A binder for this site has to cover a face of β-strands where greasy side chains alternate with serines and threonines, edged by polar and charged loops. The chemical problem is to bury the nonpolar surface without stranding the polar groups. The target is a transcription factor, or possibly one domain of it, from Candidatus Methanomassiliicoccus intestinalis.

Target sequence: MIKYKVAQLCQQDALSIIPIEKIAVDMEKTTEHLIKNGFLTENQTVMVTASKDKVIVSIYKNGRILVSGTTSKEAAEKIGREIYEIQEQKDACTSK

Starting helical minibinder: SAIEEILESFKRFLRFLKRNGVNPRDYFREFVEVIIEDFKDELSEGEIKELISELRKILDEAS

Computed backbone of the complex, before any changes:
Amino acid sequence: MIKYKVAQLCQQDALSIIPIEKIAVDMEKTTEHLIKNGFLTENQTVMVTASKDKVIVSIYKNGRILVSGTTSKEAAEKIGREIYEIQEQKDACTSK
Amino acid sequence: SAIEEILESFKRFLRFLKRNGVNPRDYFREFVEVIIEDFKDELSEGEIKELISELRKILDEAS
Repeated sequence: MIKYKVAQLCQQDALSIIPIEKIAVDMEKTTEHLIKNGFLTENQTVMVTASKDKVIVSIYKNGRILVSGTTSKEAAEKIGREIYEIQEQKDACTSK
Repeated sequence: SAIEEILESFKRFLRFLKRNGVNPRDYFREFVEVIIEDFKDELSEGEIKELISELRKILDEAS
């Protein structure tokens, strides 16, 4: 359900995933998800940083996601959608 | 404070980037843009200017 756009950073081999509407990222759940998927992950309060192989992911509290180490838009979008799905699951759980 | 939390997070972000062999200068602008967007309702223009100055100092010290 979360809509986003993708922007390529001019000076770097990196893609920025930008949510169309402002969202609040659950940093703890996002960290747990990334660890389960094999990322070396650190929750830094205002952002979550993760790395796996050559791929580096930075997730900001407002939902902006930076993916480095790949130029594949498809790969970056897959990571972004997985992270956004975490936020939607929390909303479903809290809607009881 | 928000500024102190942002500065600490930036120091940890730089450590993460260096650990992964990435030049932190390549990510400075993106970090600043996101943080300003995220905190624009909490920080005045003067506070944002101070924040950017402190972030640049930290970047320079880490380089």

The structures were computed, and the effect of every edit was inferred from those models, not measured. Each mutant was made from and compared with the template, meaning the best design up to that point. Edited residues always belong to the binder, and the partners they touch belong to the target.

The first mutant combined E5I and N20Q in helix 1. Glu5 had only grazed Thr45, while Asn20 hydrogen-bonded to Ser51 and lay against Ile56. Predicted binding was stronger, and this became the template. Ile5 packed on Thr45 and Gln20 kept both partners. Better nonpolar contact with the threonine may have helped, though neither edit was tested alone.

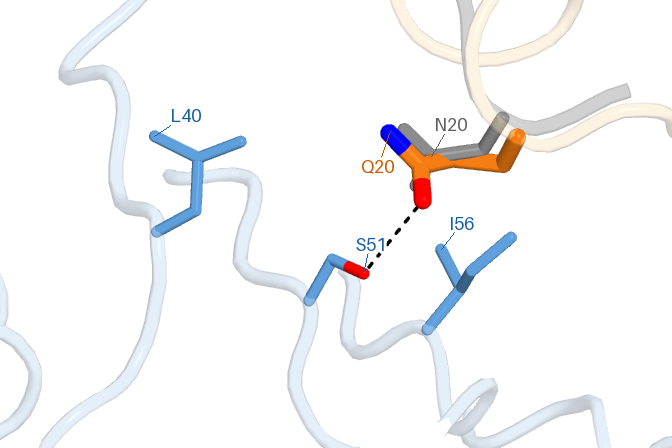
N20Q beside target Leu40, Ser51 and Ile56, with the old side chain gray, the new one orange and target residues blue. Throughout, dashed lines are the polar contacts of just the one model drawn; the text follows the consensus of the predictions, so the two can differ.

Next came I6Y, Q20K and D38H. Ile6 had brushed Val46, Gln20 had bonded to Ser51, and Asp38 had skimmed Lys61 and Asn62. The predicted loss was large. The model could not place this mutant with confidence, so no contacts were available to explain it.

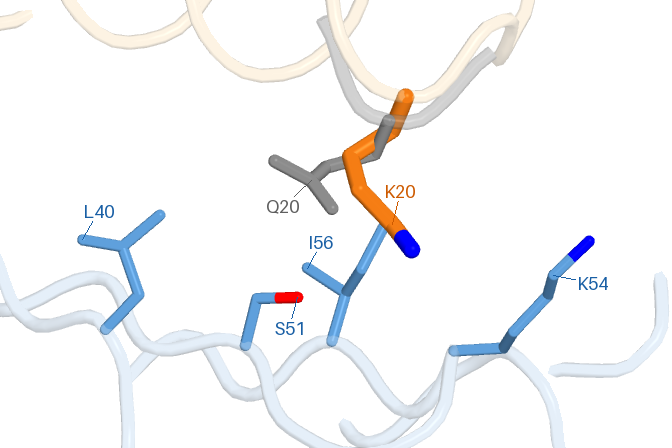
Q20K laid onto the earlier design's pose, near target Leu40, Ser51, Lys54 and Ile56.

Q20F alone replaced the amide that met Ser51 and Ile56. It was computed to be unfavorable. The ring packed on both residues but could not hydrogen-bond to the serine, which probably cost more than the packing returned.

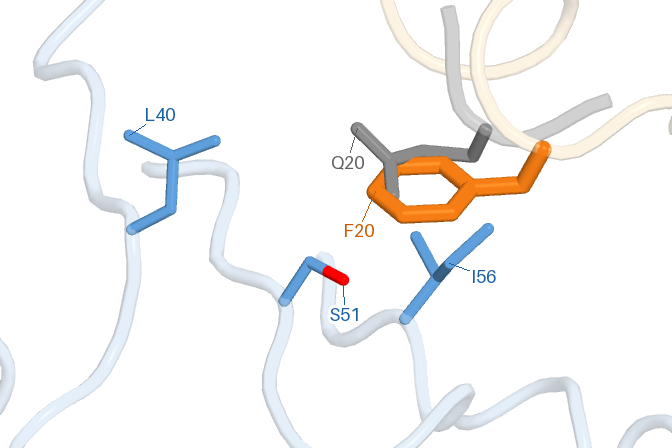
Q20F with target Leu40, Ser51 and Ile56.

F13P and E30D changed one residue in each helix. Phe13 had rested on Met47 and Thr49, and Glu30 had bonded to Ser16 and paired with Arg64. The mutant was a poorer predicted binder. Asp30 kept those partners, but Pro13 lost Thr49, and the binder's Ile5, Ser9 and Arg12 lost contacts with the target's Gln44–Thr45 loop. A proline distorting helix 1 would fit that pattern.

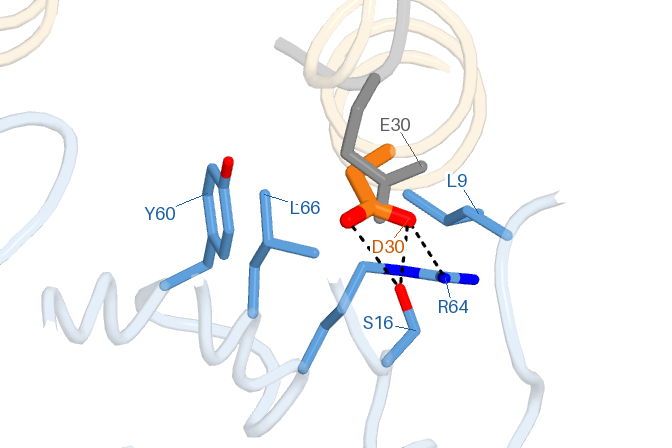
E30D among target Leu9, Ser16, Tyr60, Arg64 and Leu66.

R12G removed a helix 1 side chain that had packed on Gln44 and hydrogen-bonded to it. The result was a large predicted gain, and a new template. Gly12 bonded to Gln44 through its backbone instead. Glycine usually costs helix stability, but here it may have let the helix settle closer to the target's loop.

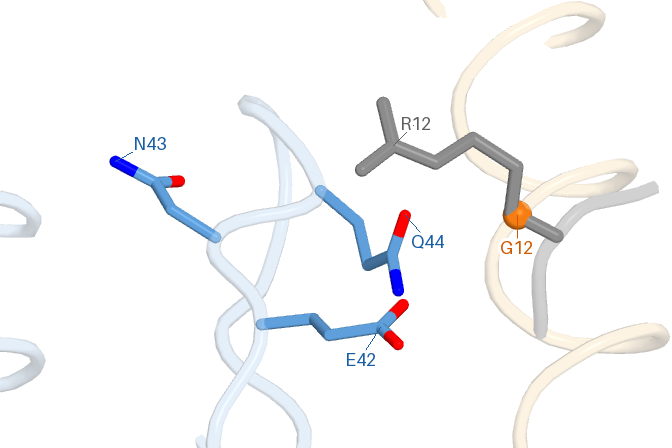
R12G facing target Glu42, Asn43 and Gln44.

I3M was paired with S9A. Ile3 had no lasting partner, whereas Ser9 bonded to the backbone of Gln44 and touched Val46. The pair was predicted to be harmful. Met3 found no partner either, and Ala9 kept only packing on Gln44. The bond from the binder's Gly12 vanished too, suggesting that the serine hydroxyl held this stretch in place.

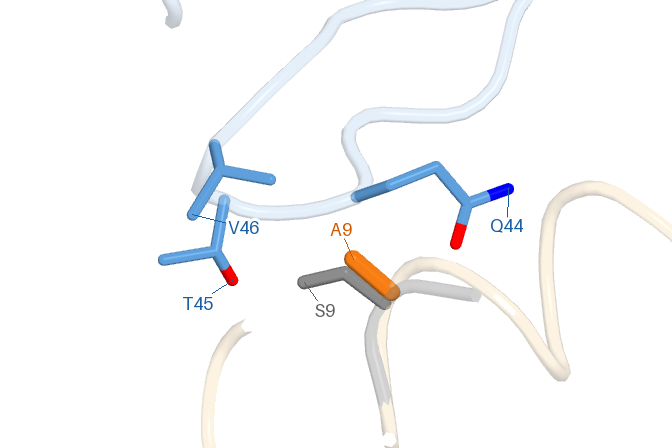
S9A against target Gln44, Thr45 and Val46.

F13L and F16Y altered two helix 1 rings, Phe13 on Met47 and Thr49, and Phe16 on Glu42, Thr49, Ala50 and Ser51. Predicted binding was weaker. Tyr16 added hydrogen bonds to Ser51 and the Leu40 backbone, but Leu13 no longer reached Thr49. The loss of that broad, flat ring was the likelier cause.

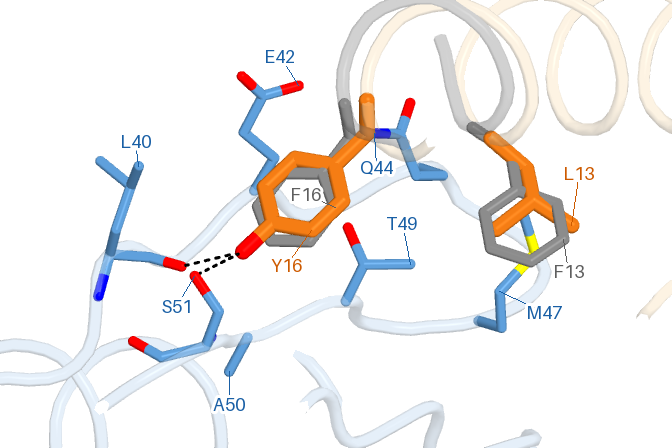
F16Y and F13L over target Leu40, Glu42, Met47, Thr49, Ala50 and Ser51.

In helix 2, Y27F came with D38E. Tyr27 had covered Leu66 and Ser68 and hydrogen-bonded to the latter, and Asp38 had touched Asn62. This was a predicted loss. Phe27 kept the packing without the bond, while Glu38 barely met the loop. Either change could have been responsible.

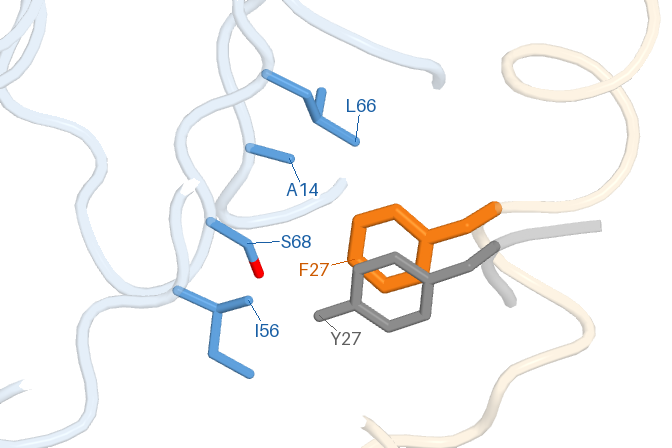
Y27F with target Ala14, Ile56, Leu66 and Ser68.

Y27N and I35V shrank that same tyrosine along with Ile35, which had leaned on Val46 and Tyr60. The mutant was computed to be strongly unfavorable. Both new side chains hardly reached their partners, presumably leaving nonpolar target surface poorly covered.

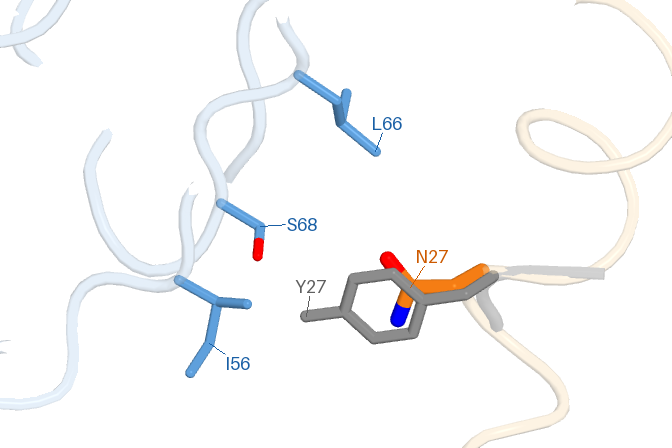
Y27N with target Ile56, Leu66 and Ser68.

S9A returned with D38Q, replacing the serine bonded to the Gln44 backbone and the aspartate on Asn62. Predicted binding was weaker. Gln38 made only glancing contacts, and the bonds from binder positions 9 and 12 to Gln44 disappeared again. The repeat pointed toward the hydroxyl, although S9A was never isolated.

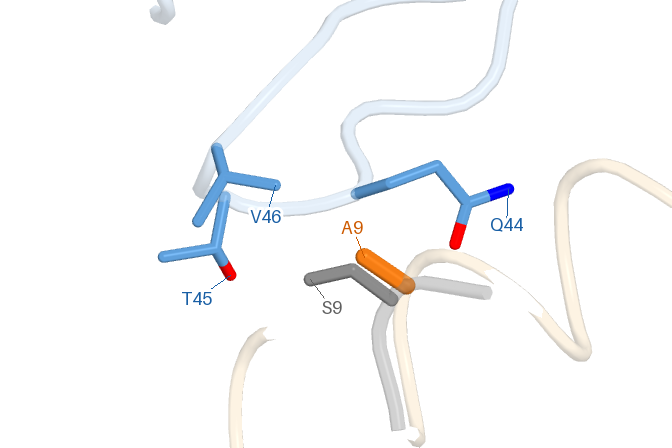
S9A beside target Gln44, Thr45 and Val46.

G12P replaced the glycine whose backbone bonded to Gln44. It was predicted to be very harmful. Pro12 packed on Gln44, but the hydrogen bond was gone. Proline has no backbone NH and tends to bend helices, so it likely spoiled the close fit that glycine allowed.

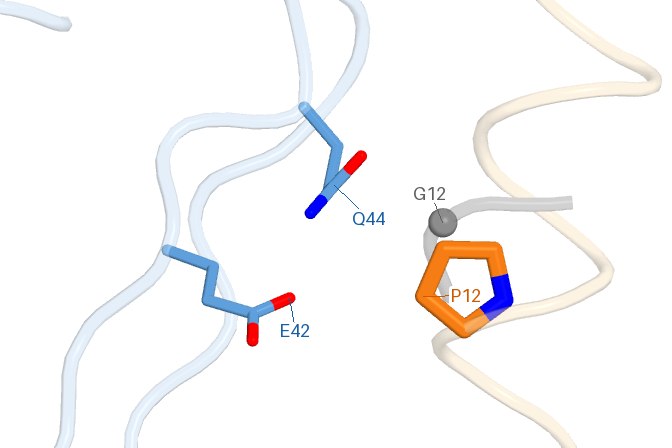
G12P next to target Glu42 and Gln44.

Y27R and E37L exchanged the ring on Leu66 and Ser68 and the acid paired with Arg64. The mutant was a much poorer predicted binder. Arg27 still bonded to Ser68 but gave up the packing. Leu37 barely reached Arg64, and the binder's Glu30 lost its salt bridge there too. A hydrogen bond at position 27 seemed a poor substitute for a ring, though the lost charge pairs may have contributed.

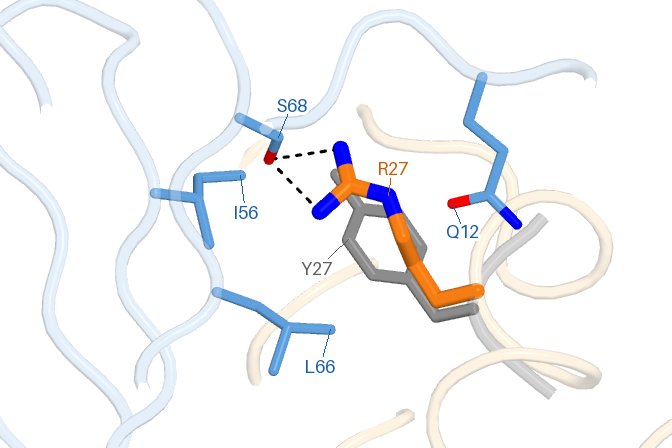
Y27R with target Gln12, Ile56, Leu66 and Ser68.

E37D alone shortened the acid that paired with Arg64. It was predicted to be harmless, with no gain either, so the template stayed. Asp37 paired with Lys22 instead, apparently trading one positive partner for a comparable one.

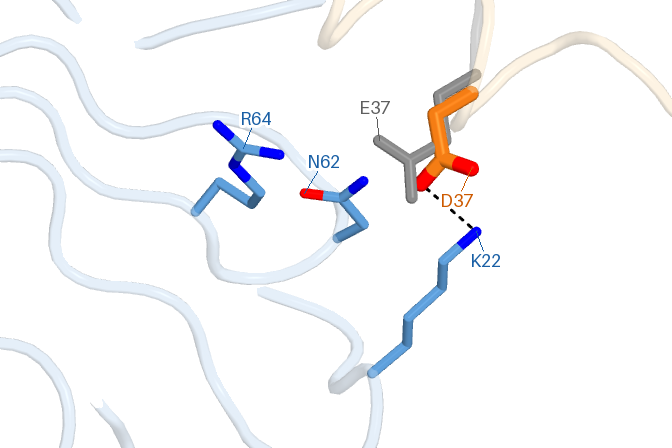
E37D near target Lys22, Asn62 and Arg64.

F16Y was then combined with Q20L, changing the ring over Thr49 and Ala50 and the amide bonded to Ser51. Predicted binding was about unchanged, and neither edit was kept. Leu20 touched only Ile56, while Tyr16 bonded to Ser51 and the Leu40 backbone. The tyrosine may have taken over the glutamine's job of satisfying the serine.

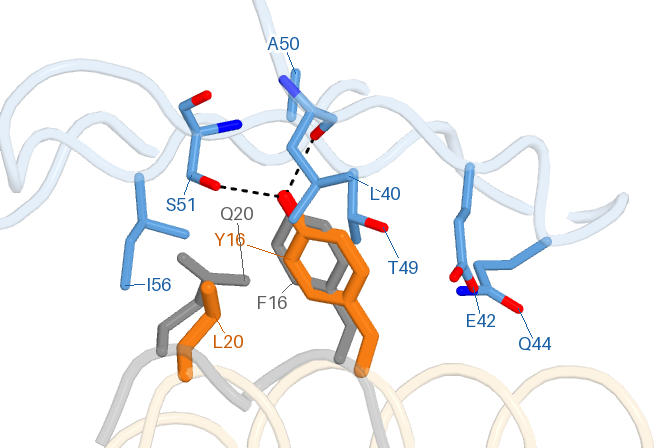
F16Y and Q20L over target Leu40, Glu42, Thr49, Ala50, Ser51 and Ile56.

K11R, E30H and E33S went in together. Of the old residues, only Glu30 had a steady partner, through its salt bridge to Arg64. The set was predicted to be helpful and entered the template. Arg11 and Ser33 made no steady contact, while His30 packed on Leu9, Tyr60 and Leu66. A ring plausibly suited this nonpolar patch better than a carboxylate, but indirect effects of the other edits could not be excluded.

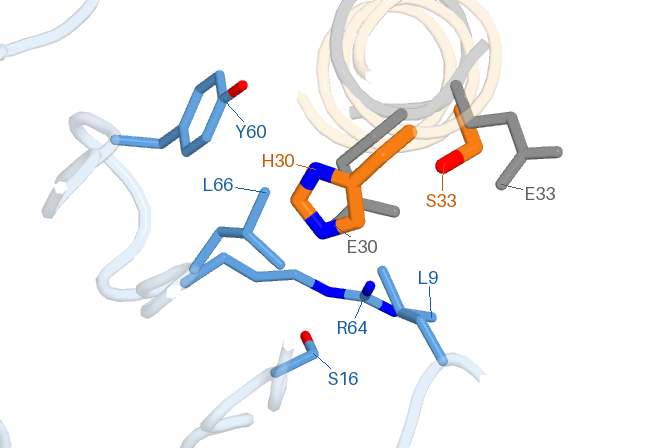
E30H and E33S with target Leu9, Ser16, Tyr60, Arg64 and Leu66.

I5L and F13V swapped the isoleucine on Thr45 and the ring on Met47 and Thr49. A large predicted loss followed. Both replacements still touched those partners, but the binder's Tyr27, Ile35 and Asp38 each lost a contact. Valine is small and a poor helix former, so it may have shifted how the whole binder sat.

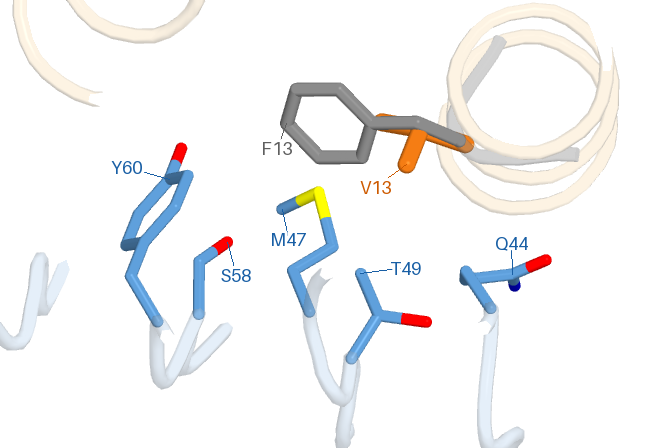
F13V with target Gln44, Met47, Thr49, Ser58 and Tyr60.

F13Y changed that same ring on Met47 and Thr49, alongside V22A in the binder's loop, where Val22 had touched Ile56. The mutant was a better predicted binder, and both edits were carried forward. Tyr13 kept the packing and hydrogen-bonded to Ser58. Ala22 drew back from Ile56 as the binder's Leu17 came into contact with it. The new bond was an appealing explanation, though the repacking could also have mattered.

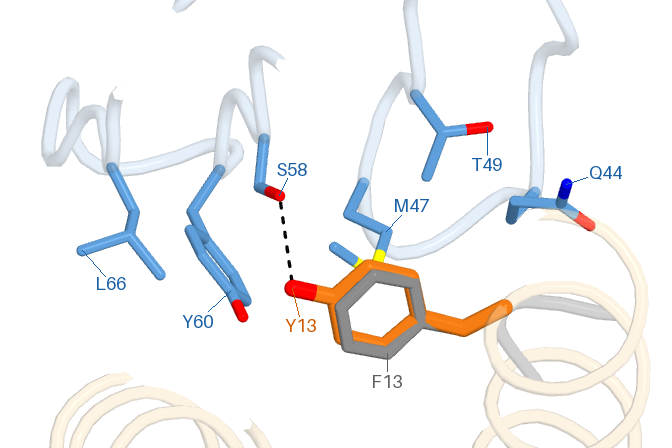
F13Y with target Met47, Thr49, Ser58, Tyr60 and Leu66.

E37L and F39L replaced the acid paired with Arg64 and a helix 2 ring resting on Val46. The pair was computed to be neutral and was not adopted. Leu37 packed on Arg64, Leu39 lost steady contact, and the binder's Asp38 gained a hydrogen bond to Asn62. Neither original contact appeared essential, which also cast suspicion on Y27R in the earlier mutant containing E37L.

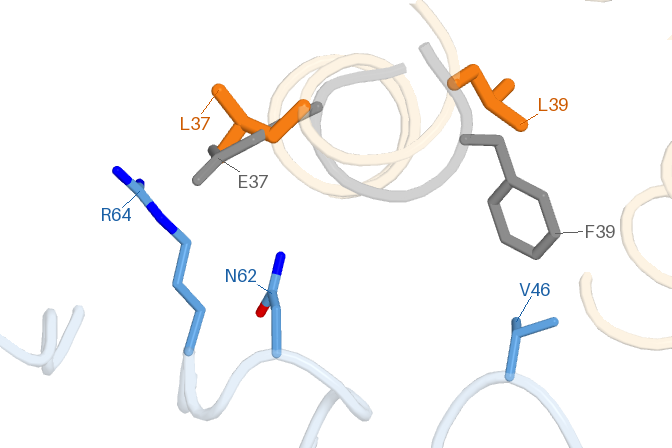
E37L and F39L near target Val46, Asn62 and Arg64.

E37D and F39Y edited the same partners of Arg64 and Val46. Predicted binding hardly moved, and the template stood. Asp37 kept the salt bridge while Tyr39 only grazed Val46, consistent with a tolerant edge of the interface.

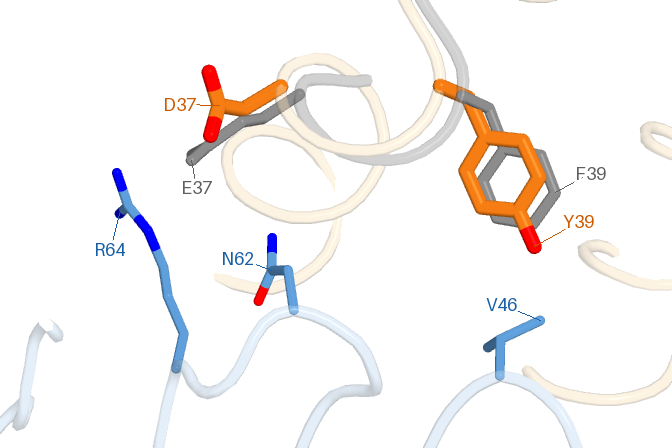
E37D and F39Y near target Val46, Asn62 and Arg64.

The best design overall carried E5I, K11R, R12G, F13Y, N20Q, V22A, E30H and E33S. It was a far better predicted binder than the start, with a confidently modelled interface.

Final sequence: SAIEIILESFRGYLRFLKRQGANPRDYFRHFVSVIIEDFKDELSEGEIKELISELRKILDEAS

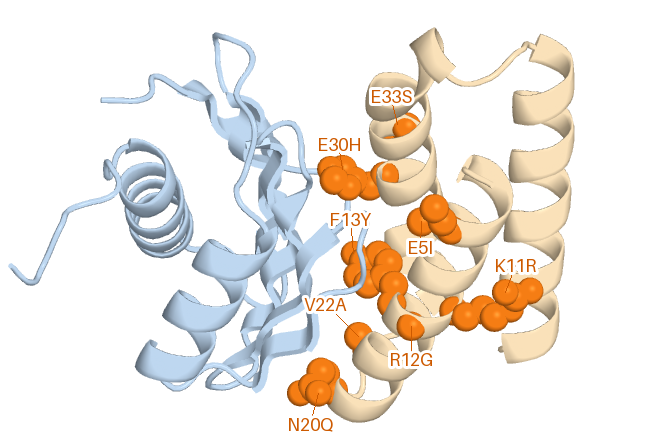
The final complex, with the target pale blue, the binder pale orange and side chains that differ from the start as orange spheres.

For this target, the predictions favor aromatic rings across the strands, with polar groups placed to meet the serines. That means binder Tyr13 over Met47, Thr49 and Ser58, Tyr27 over Leu66 and Ser68, and a ring at 16 over Thr49 and Ala50. The target's Ser51 appears to want a hydrogen-bond partner, such as the binder's Gln20. Against the target's Gln44 loop, the models prefer glycine at 12 and serine at 9. Binder His30, Phe31, Val34 and Ile35 cover the region around target Tyr60, although 31 and 34 were never varied.

The predictions argue against proline in helix 1, smaller side chains at 13, nonaromatic ones at 27, and leaving the target's serines unpaired. Every mutant that replaced the binder's Asp38 also fared worse, always alongside other edits, while positions 37 and 39 had room to vary.